Designing a nanobody against a SWIM-type domain protein

The target is a SWIM-type domain-containing protein from the archaeal class Thermoprotei.

Target sequence: MSGSSPEDECSDISEGLGEKSREKAKKAAKEGRVVLVYKEPEIAFFLGSDGDYLVVPYTYCSCKDFSLNVIARKRRKACYHMLSYCLSKSMGTLVEHQVRDRVELTSFVRETLLGGRAEGLRKLINITESSRKGEK

Starting nanobody: QVQLQESGGGLVQAGGSLRLSCAASGSTSSILNRGWYRQAPGKEREFVAAIYRGGMTDYADSVKGRFTISRDNAKNTVYLQMNSLKPEDTAVYYCAVTLIARSTPAYWGQGTQVTVSS

Computed backbone of the complex, before any changes:
């Protein structure tokens, strides 16, 4: 038997999402755009080309699609950012960057919700690349 | 910075096999995948295979079932096992590293020639 695909493993939360949204989610997962920063509870960020979103897996996303089509209109179980989380976990592309403390977590959340981008988190990823990892 | 060094290219008869290696030096927590691309004369560089940090693999349709990508994390090396080679597999093969939240590779090796004779 062939093993199940990531799409099969995430099929429950993909209910109600169209083909284009599922393709976007798979592409984002393949690109490693989902970063897990806290584990209990799990708190992640989706790093998009147009903006960043707070994702609490299977519970919440700060994007407008979640508030409108999942909560208010109940047209689907999740937005594609939440599907991207599930796919990232299944594919093994989920990036983990544990925050140092609650203050750092709060700063990422605040920047994302108020400024539309998790600038501090993005800087840390770029700082890691520019710091020549093998030299520390 | 990541430096990439390919080896294992050469001449081989159609139906034969060849194994490419790509050793990496330097490191970063930002690597999303390591992969192989190829470029035949006069053509665009095309995707061949990739292995992701969690172990997932992906292949171009033209090589599925014939090529296998694998890695040895202790040696920081990625391999491409190429079986049932065809003349159309003739190309310069490049290893590459794609970083998190990027659509295209950030680092490339210098390439190794693979030539498949009929």
């Amino acid at each position: 038997m062939s093993g199940s695909s990531p799409e099969d493993e995430c099929s429950d939360i993909s209910e109600g999402l169209g083909e284009k949204s599922r393709e976007k989610a798979k592409k984002a997962a393949k690109e490693g755009r989902v970063v897990l920063v806290y584990k209990e509870p799990e708190i992640a960020f989706f790093l998009g080309s147009d903006g960043d979103y707070l994702v609490v897996p299977y519970t919440y996303c700060s994007c407008k699609d979640f508030s409108l089509n999942v909560i208010a209109r109940k047209r689907r179980k999740a937005c594609y950012h939440m599907l991207s989380y599930c796919l990232s976990k299944s594919m093994g592309t989920l990036v983990e960057h544990q925050v140092r403390d609650r203050v750092e977590l709060t700063s990422f959340v605040r920047e994302t919700l108020l400024g539309g981008r998790a600038e501090g988190l993005r800087k840390l990823i770029n700082i890691t690349e520019s710091s020549r990892k093998g030299e520390k | 910075q990541v430096q990439l060094q390919e080896s294992g290219g050469g001449l081989v008869q159609a139906g034969g096999s060849l194994r490419l290696s790509c050793a990496a030096s330097g490191s970063t927590s930002s690597i999303l995948n390591r992969g192989w691309y190829r470029q035949a004369p006069g053509k665009e560089r095309e995707f061949v295979a990739a292995i992701y940090r969690g172990g997932m693999t992906d292949y171009a349709d033209s090589v599925k079932g014939r090529f296998t990508i694998s890695r040895d994390n202790a040696k920081n090396t990625v391999y491409l096992q190429m079986n049932s080679l065809k003349p159309e597999d003739t190309a310069v093969y490049y290893c590459a590293v794609t970083l998190i939240a990027r659509s295209t590779p950030a680092y490339w090796g210098q390439g190794t020639q693979v030539t498949v004779s009929s």

The site spans three stretches of the target, around Lys30 and Glu31, from Met91 to Val95, and from Leu124 onward. Residues are numbered sequentially along each chain, without an antibody scheme, and belong to the binder unless labelled as the target's. All structures and binding outcomes here are computed predictions, not measurements. Each round alters the best design so far, called the parent sequence.

Round 1. The swaps p.Arg53Met/p.Arg102Gly remove two arginines: Arg53 in CDR2 grazes target Gly92, and Arg102 in CDR3 grazes target Glu31, Asn126 and Glu129. If they are introduced, the predicted verdict for binding is severe impairment, and the parent sequence stays. No reliable pose emerges. Losing positive charge near acidic residues may contribute, but such faint contacts explain little.

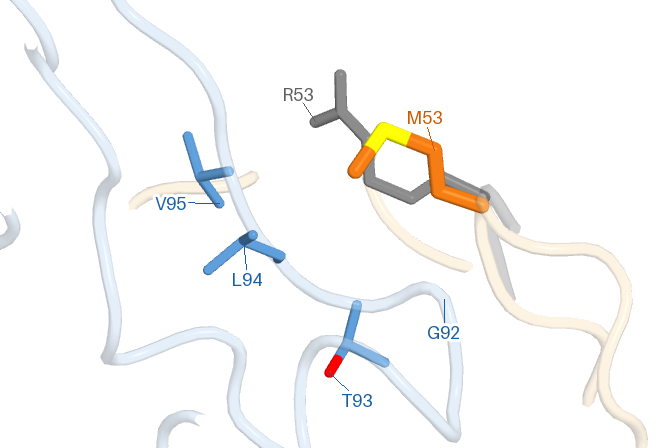
Overlay of p.Arg53Met near target Gly92 to Val95, with the old side chain gray, the new one orange and target residues blue. In every panel, a dashed line is a polar contact in that particular model; only those that persist from model to model count as bonds in the text.

Round 2. The swap p.Thr28Val replaces a hydroxyl with a methyl at a CDR1 position without steady target contact. Predicted binding holds about level, and the swap is not kept. The pose shifts and Val28 just brushes target Asn126, suggesting a peripheral position.

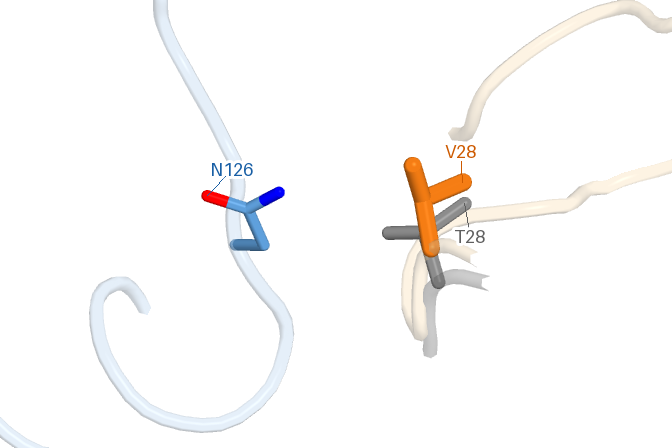
Overlay of p.Thr28Val near target Asn126.

Round 3. In p.Ser27Gln/p.Met56Leu/p.Leu99Arg, Ser27 has no steady partner, Met56 rests on target Met91, and Leu99 lies against target Glu129. If these swaps are applied, predicted binding falls steeply, so they are dropped. The model finds no dependable pose. An arginine near a glutamate looks attractive, but proximity does not ensure a salt bridge, and no single swap can be blamed.

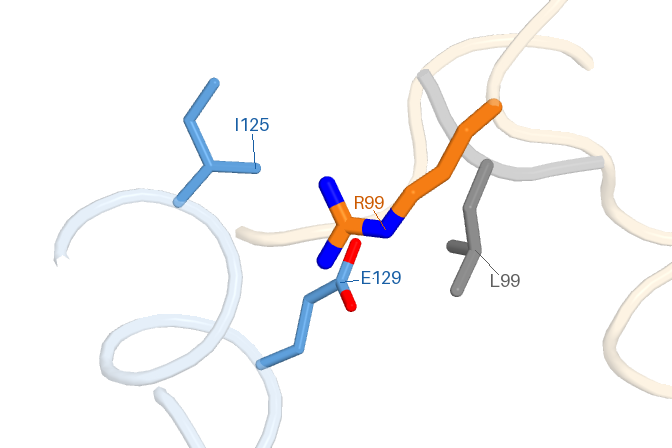
Overlay of p.Leu99Arg near target Ile125 and Glu129.

Round 4. The swap p.Met56Val shortens the CDR2 side chain lying on target Met91. The predicted verdict is essentially no change, and the parent sequence stays. Val56 packs against target Met91 and Gly92, while target Lys30 loses its packing with Tyr52 and its salt bridge with Asp58. A smaller hydrophobic residue seems tolerated, with gains perhaps offsetting losses.

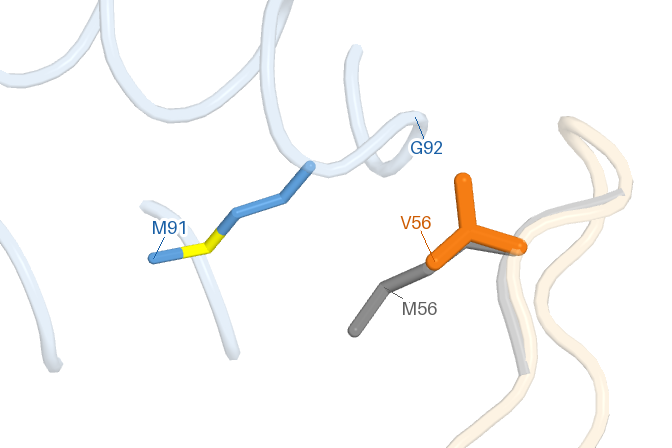
Overlay of p.Met56Val near target Met91 and Gly92.

Round 5. The swap p.Tyr52Trp enlarges a CDR2 ring that lies against target Lys30 and Thr93. Predicted binding improves, and this variant becomes the parent sequence. Trp52 keeps both contacts and adds a hydrogen bond to the backbone of target Lys30. The pose shifts: Leu32 reaches target Gly32, Met56 reaches target Thr93, and Arg102 hydrogen-bonds to target Thr128. Indole probably suits this spot because it combines a broad packing face with an NH donor.

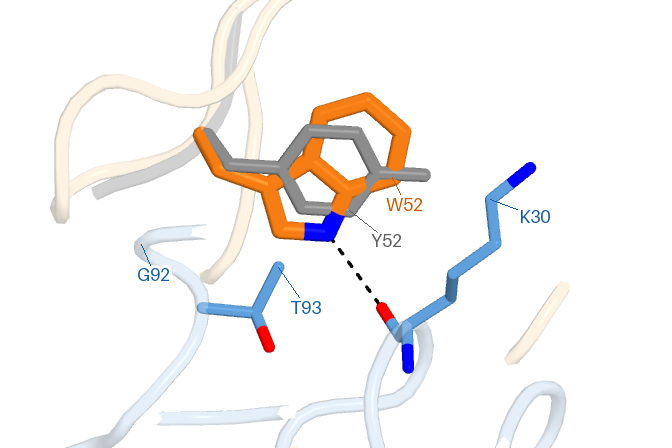
Overlay of p.Tyr52Trp near target Lys30, Gly92 and Thr93.

Round 6. Both swaps in p.Ser103Trp/p.Pro105Thr lie in CDR3, where Ser103 sits against target Glu31 and Pro105 has no steady contact. If they are applied, predicted binding drops sharply, and neither is kept. No convincing pose is found. Tryptophan may crowd the serine's space, or the loop may need proline's rigidity.

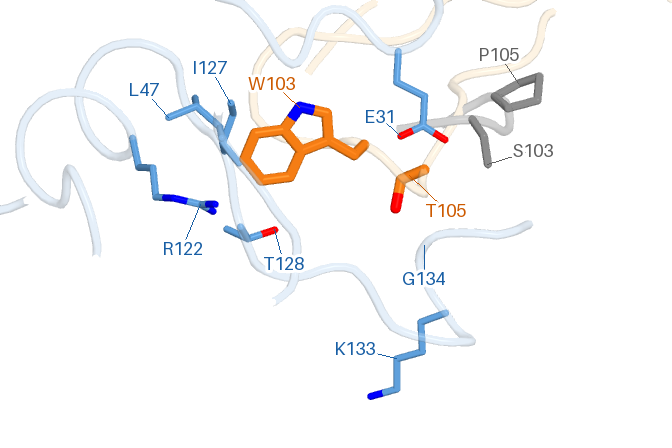
Overlay of p.Ser103Trp/p.Pro105Thr with target residues including Glu31, Ile127 and Thr128.

Round 7. Before p.Ser30Thr/p.Asp58Glu/p.Pro105Ala, Ser30 hydrogen-bonds to the backbone of target Ile125 and touches target Asn126, Asp58 pairs with target Lys30, and Pro105 lacks a partner. The predicted verdict is severe impairment, so the parent sequence stays. Glu58 keeps the salt bridge and Ala105 remains unengaged, but Thr30 loses the hydrogen bond. Met56 leaves target Thr93, and Arg102 loses its bond to the backbone of target Thr128. These scattered losses could reflect altered loop shape.

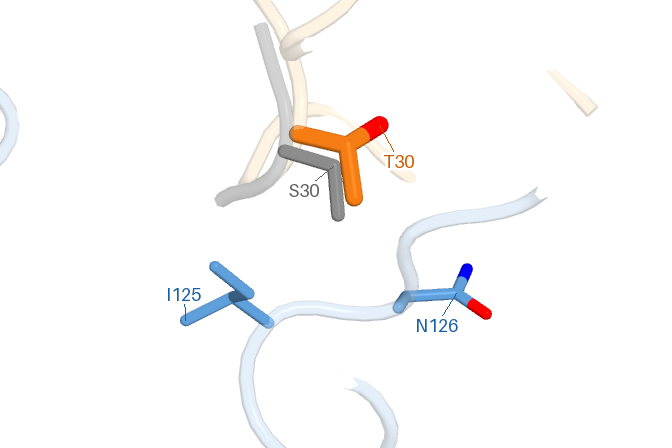
The swap p.Ser30Thr beside target Ile125 and Asn126.

Round 8. The pair p.Ser30Asp/p.Leu32Trp alters CDR1, where Ser30 contacts target Ile125 and Asn126, and Leu32 covers target Glu31 and Gly32. Predicted binding holds, and the pair is set aside. In a shifted pose, Asp30 only skims target Asn126. Trp32 hydrogen-bonds to the backbone of target Lys30 and Glu31 and extends its packing to target Thr93 and Val95, while Ser103 trades packing for a hydrogen bond with target Glu31. Gains at one position may cancel losses at the other.

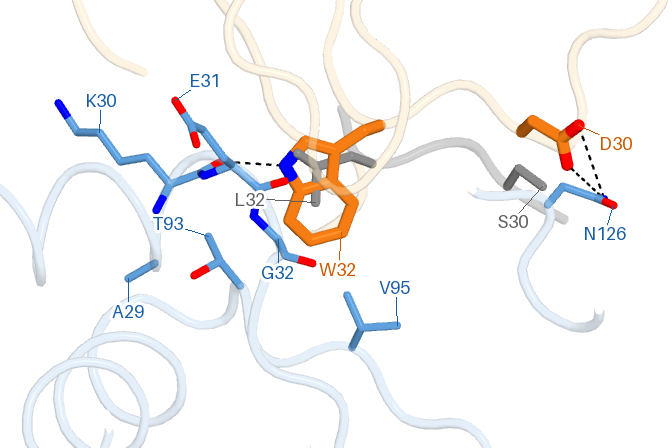
The swaps p.Ser30Asp/p.Leu32Trp beside target Ala29 to Gly32, Thr93, Val95 and Asn126.

Round 9. The swaps p.Leu32Asp/p.Ala106Tyr replace the leucine on target Glu31 and Gly32 and a CDR3 alanine without steady contact. If they are applied, predicted binding falls far, and both are discarded. No trustworthy pose results. Aspartate would plausibly be repelled by target Glu31 and nearby backbone carbonyls, although the tyrosine may also contribute.

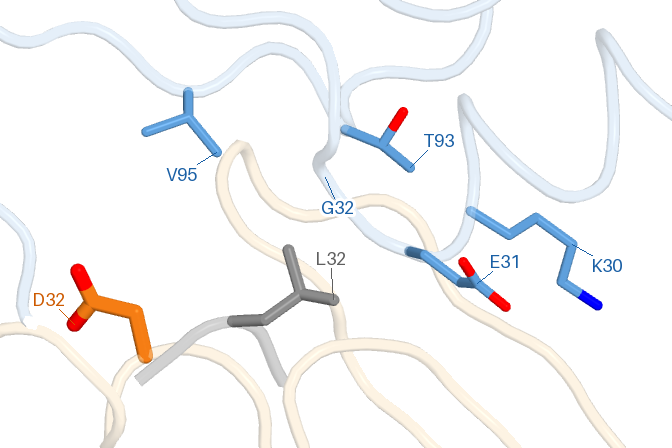
Overlay of p.Leu32Asp near target Lys30 to Gly32, Thr93 and Val95.

Round 10. The pair p.Leu32Asn/p.Arg102His changes that same leucine and the arginine hydrogen-bonded to target Thr128. The predicted verdict is improvement, and both swaps enter the parent sequence. Asn32 hydrogen-bonds to the backbone of target Lys30 and Glu31. His102 gives up arginine's bonds and lies against target Ile127, which Ala101 stops touching. Unlike aspartate, asparagine is neutral and can donate to carbonyls, a likely advantage, though neither swap is tested alone.

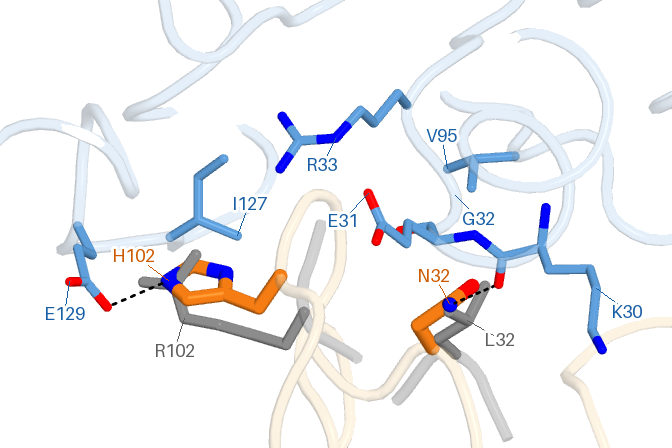
The swaps p.Leu32Asn/p.Arg102His with target residues including Lys30, Glu31 and Ile127.

Round 11. In p.Ser29Ala/p.Asn33Phe/p.Ser103Asp, Ser29 has no steady contact, Asn33 grazes target Lys30, and Ser103 lies against target Glu31. Predicted binding worsens greatly, and the parent sequence stays. Neither Ala29 nor Phe33 engages the target, and Met56 loses contact with target Lys30. Asp103 forms a salt bridge with target Lys27 but presses against target Glu31, so repulsion may outweigh the new attraction.

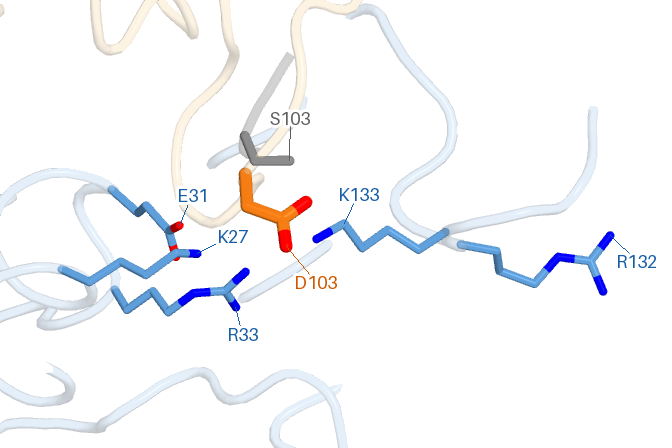
The swap p.Ser103Asp with target residues including Lys27, Glu31 and Arg33.

Round 12. The pair p.Gly54Asp/p.Gly55Leu adds side chains to CDR2, where Gly54 shares a backbone hydrogen bond with target Gly92 and Gly55 skims that residue. If it is applied, predicted binding goes down, and both glycines stay. Asp54 touches target Gly92 without the bond, Leu55 finds no steady partner, and Met56 leaves target Thr93. The glycines probably help the loop turn closely against the target backbone.

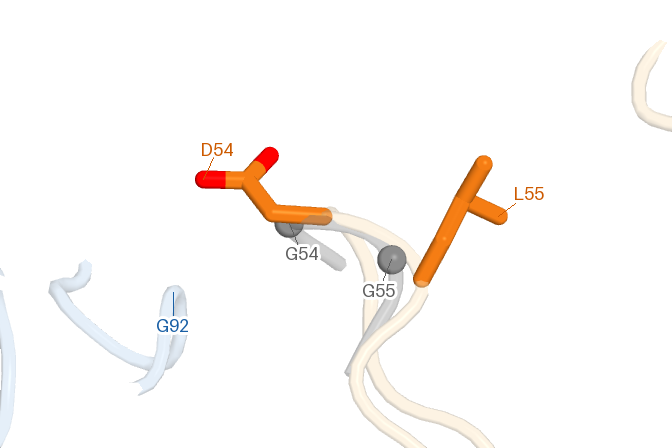
The swaps p.Gly54Asp/p.Gly55Leu beside target Gly92.

Round 13. Among the positions in p.Arg34Met/p.Asp58Glu/p.Ala106Asp, only Asp58 steadily contacts the target, through its salt bridge with target Lys30. The predicted verdict is improvement, and all three swaps are carried forward. Glu58 keeps the bridge, while Met34 and Asp106 remain unengaged. Ser29 gains a hydrogen bond to the backbone of target Leu124, Gly55 gains one to target Gly92, and Asn32 settles against target Glu31 as Ser103 stops packing there. The benefit may be indirect, through loop positioning. Glu58 also appeared in round 7 and cannot be credited alone.

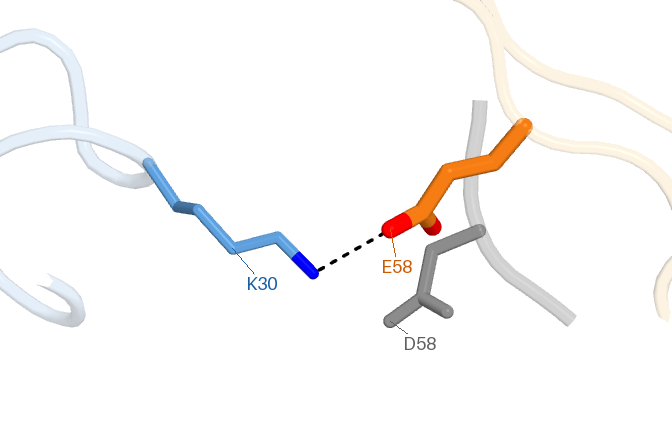
The swap p.Asp58Glu beside target Lys30.

Round 14. The pair p.Ser29Arg/p.Arg53Tyr replaces the serine bonded to the backbone of target Leu124 and the arginine lying on target Val95. Predicted binding worsens sharply, and the pair is dropped. The model yields no reliable pose. Arginine may be too long for the serine's place, or a rigid ring may fit poorly at position 53.

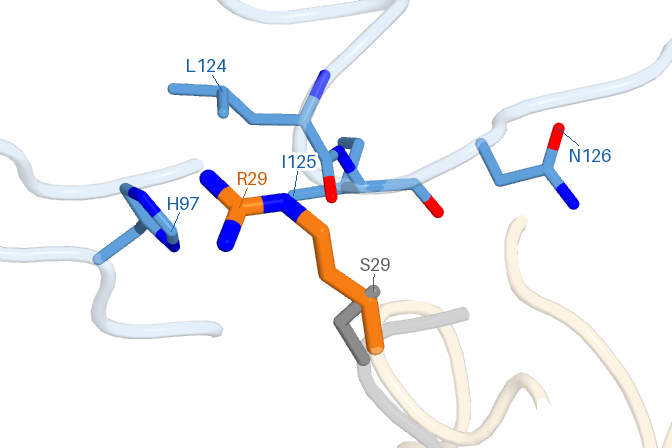
Overlay of p.Ser29Arg near target His97 and Leu124 to Asn126.

Round 15. Before p.Asn32Gln/p.Gly54Lys/p.Ile100Val, Asn32 bonds to the backbone of target Lys30 and Glu31, Gly54 bonds to target Gly92, and Ile100 packs against target Val95, Ile125 and Ile127. If these swaps are applied, predicted binding falls steeply, so the parent sequence stays. Lys54 keeps the backbone bond and adds a salt bridge with target Glu96. However, Gln32 loses the bond to target Lys30, Gly55 loses its bond to target Gly92, and Val100 reaches only target Ile127. The new charge pair apparently cannot repay the poorer fit.

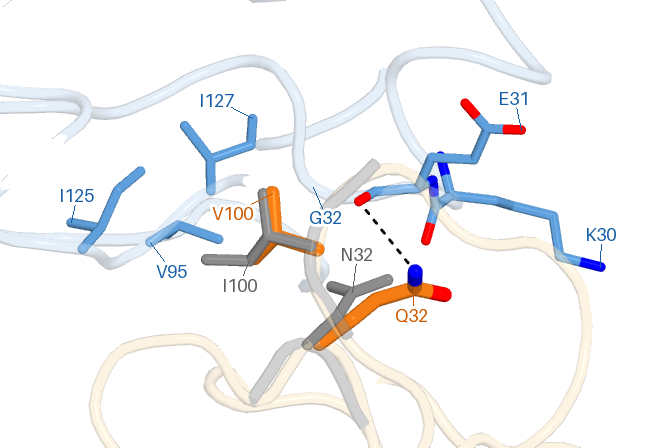
The swaps p.Asn32Gln/p.Ile100Val beside target Lys30 to Gly32, Val95, Ile125 and Ile127.

The best design overall comes from round 13 and carries p.Leu32Asn/p.Arg34Met/p.Tyr52Trp/p.Asp58Glu/p.Arg102His/p.Ala106Asp. It is predicted to bind far better than the starting nanobody, with a confidently modelled interface.

Final sequence: QVQLQESGGGLVQAGGSLRLSCAASGSTSSINNMGWYRQAPGKEREFVAAIWRGGMTEYADSVKGRFTISRDNAKNTVYLQMNSLKPEDTAVYYCAVTLIAHSTPDYWGQGTQVTVSS

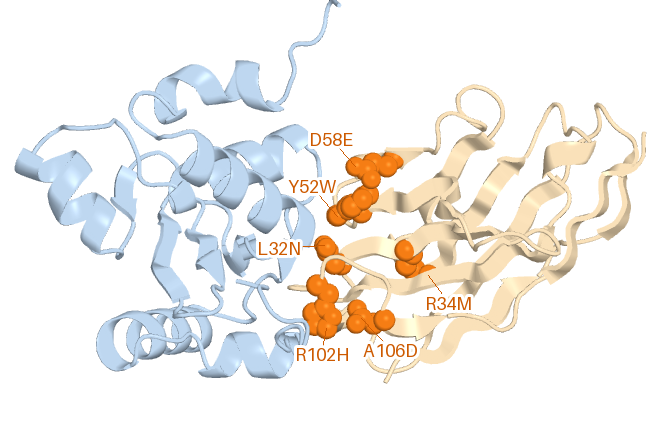
The final complex, with the target pale blue, the binder pale orange and side chains that differ from the start as orange spheres.

For this target, the predictions favor hydrogen bonds to exposed backbone, supported by close packing. Around target Lys30 and Glu31, they favor tryptophan at 52, the only gain traced to a single swap, with a compact neutral donor at 32, an acid at 58 and backbone bonding from Ala101. Glycines at 54 and 55 meet target Gly92, beside a hydrophobic residue at 56. Ile100 spans target Val95, Ile125 and Ile127, and Arg53 also rests on that valine. In the final model, Ser29, His102 and Ser103 hydrogen-bond to target Leu124, Thr128 and Glu31, respectively.

The cautions are less certain because they come from combined swaps. The predictions disfavor acids at 32 or 103, bulk at 29 or 103, shortening Ile100, and replacing Arg53, Pro105 or the CDR2 glycines. They also discourage adding a salt bridge at the expense of backbone bonds and hydrophobic packing.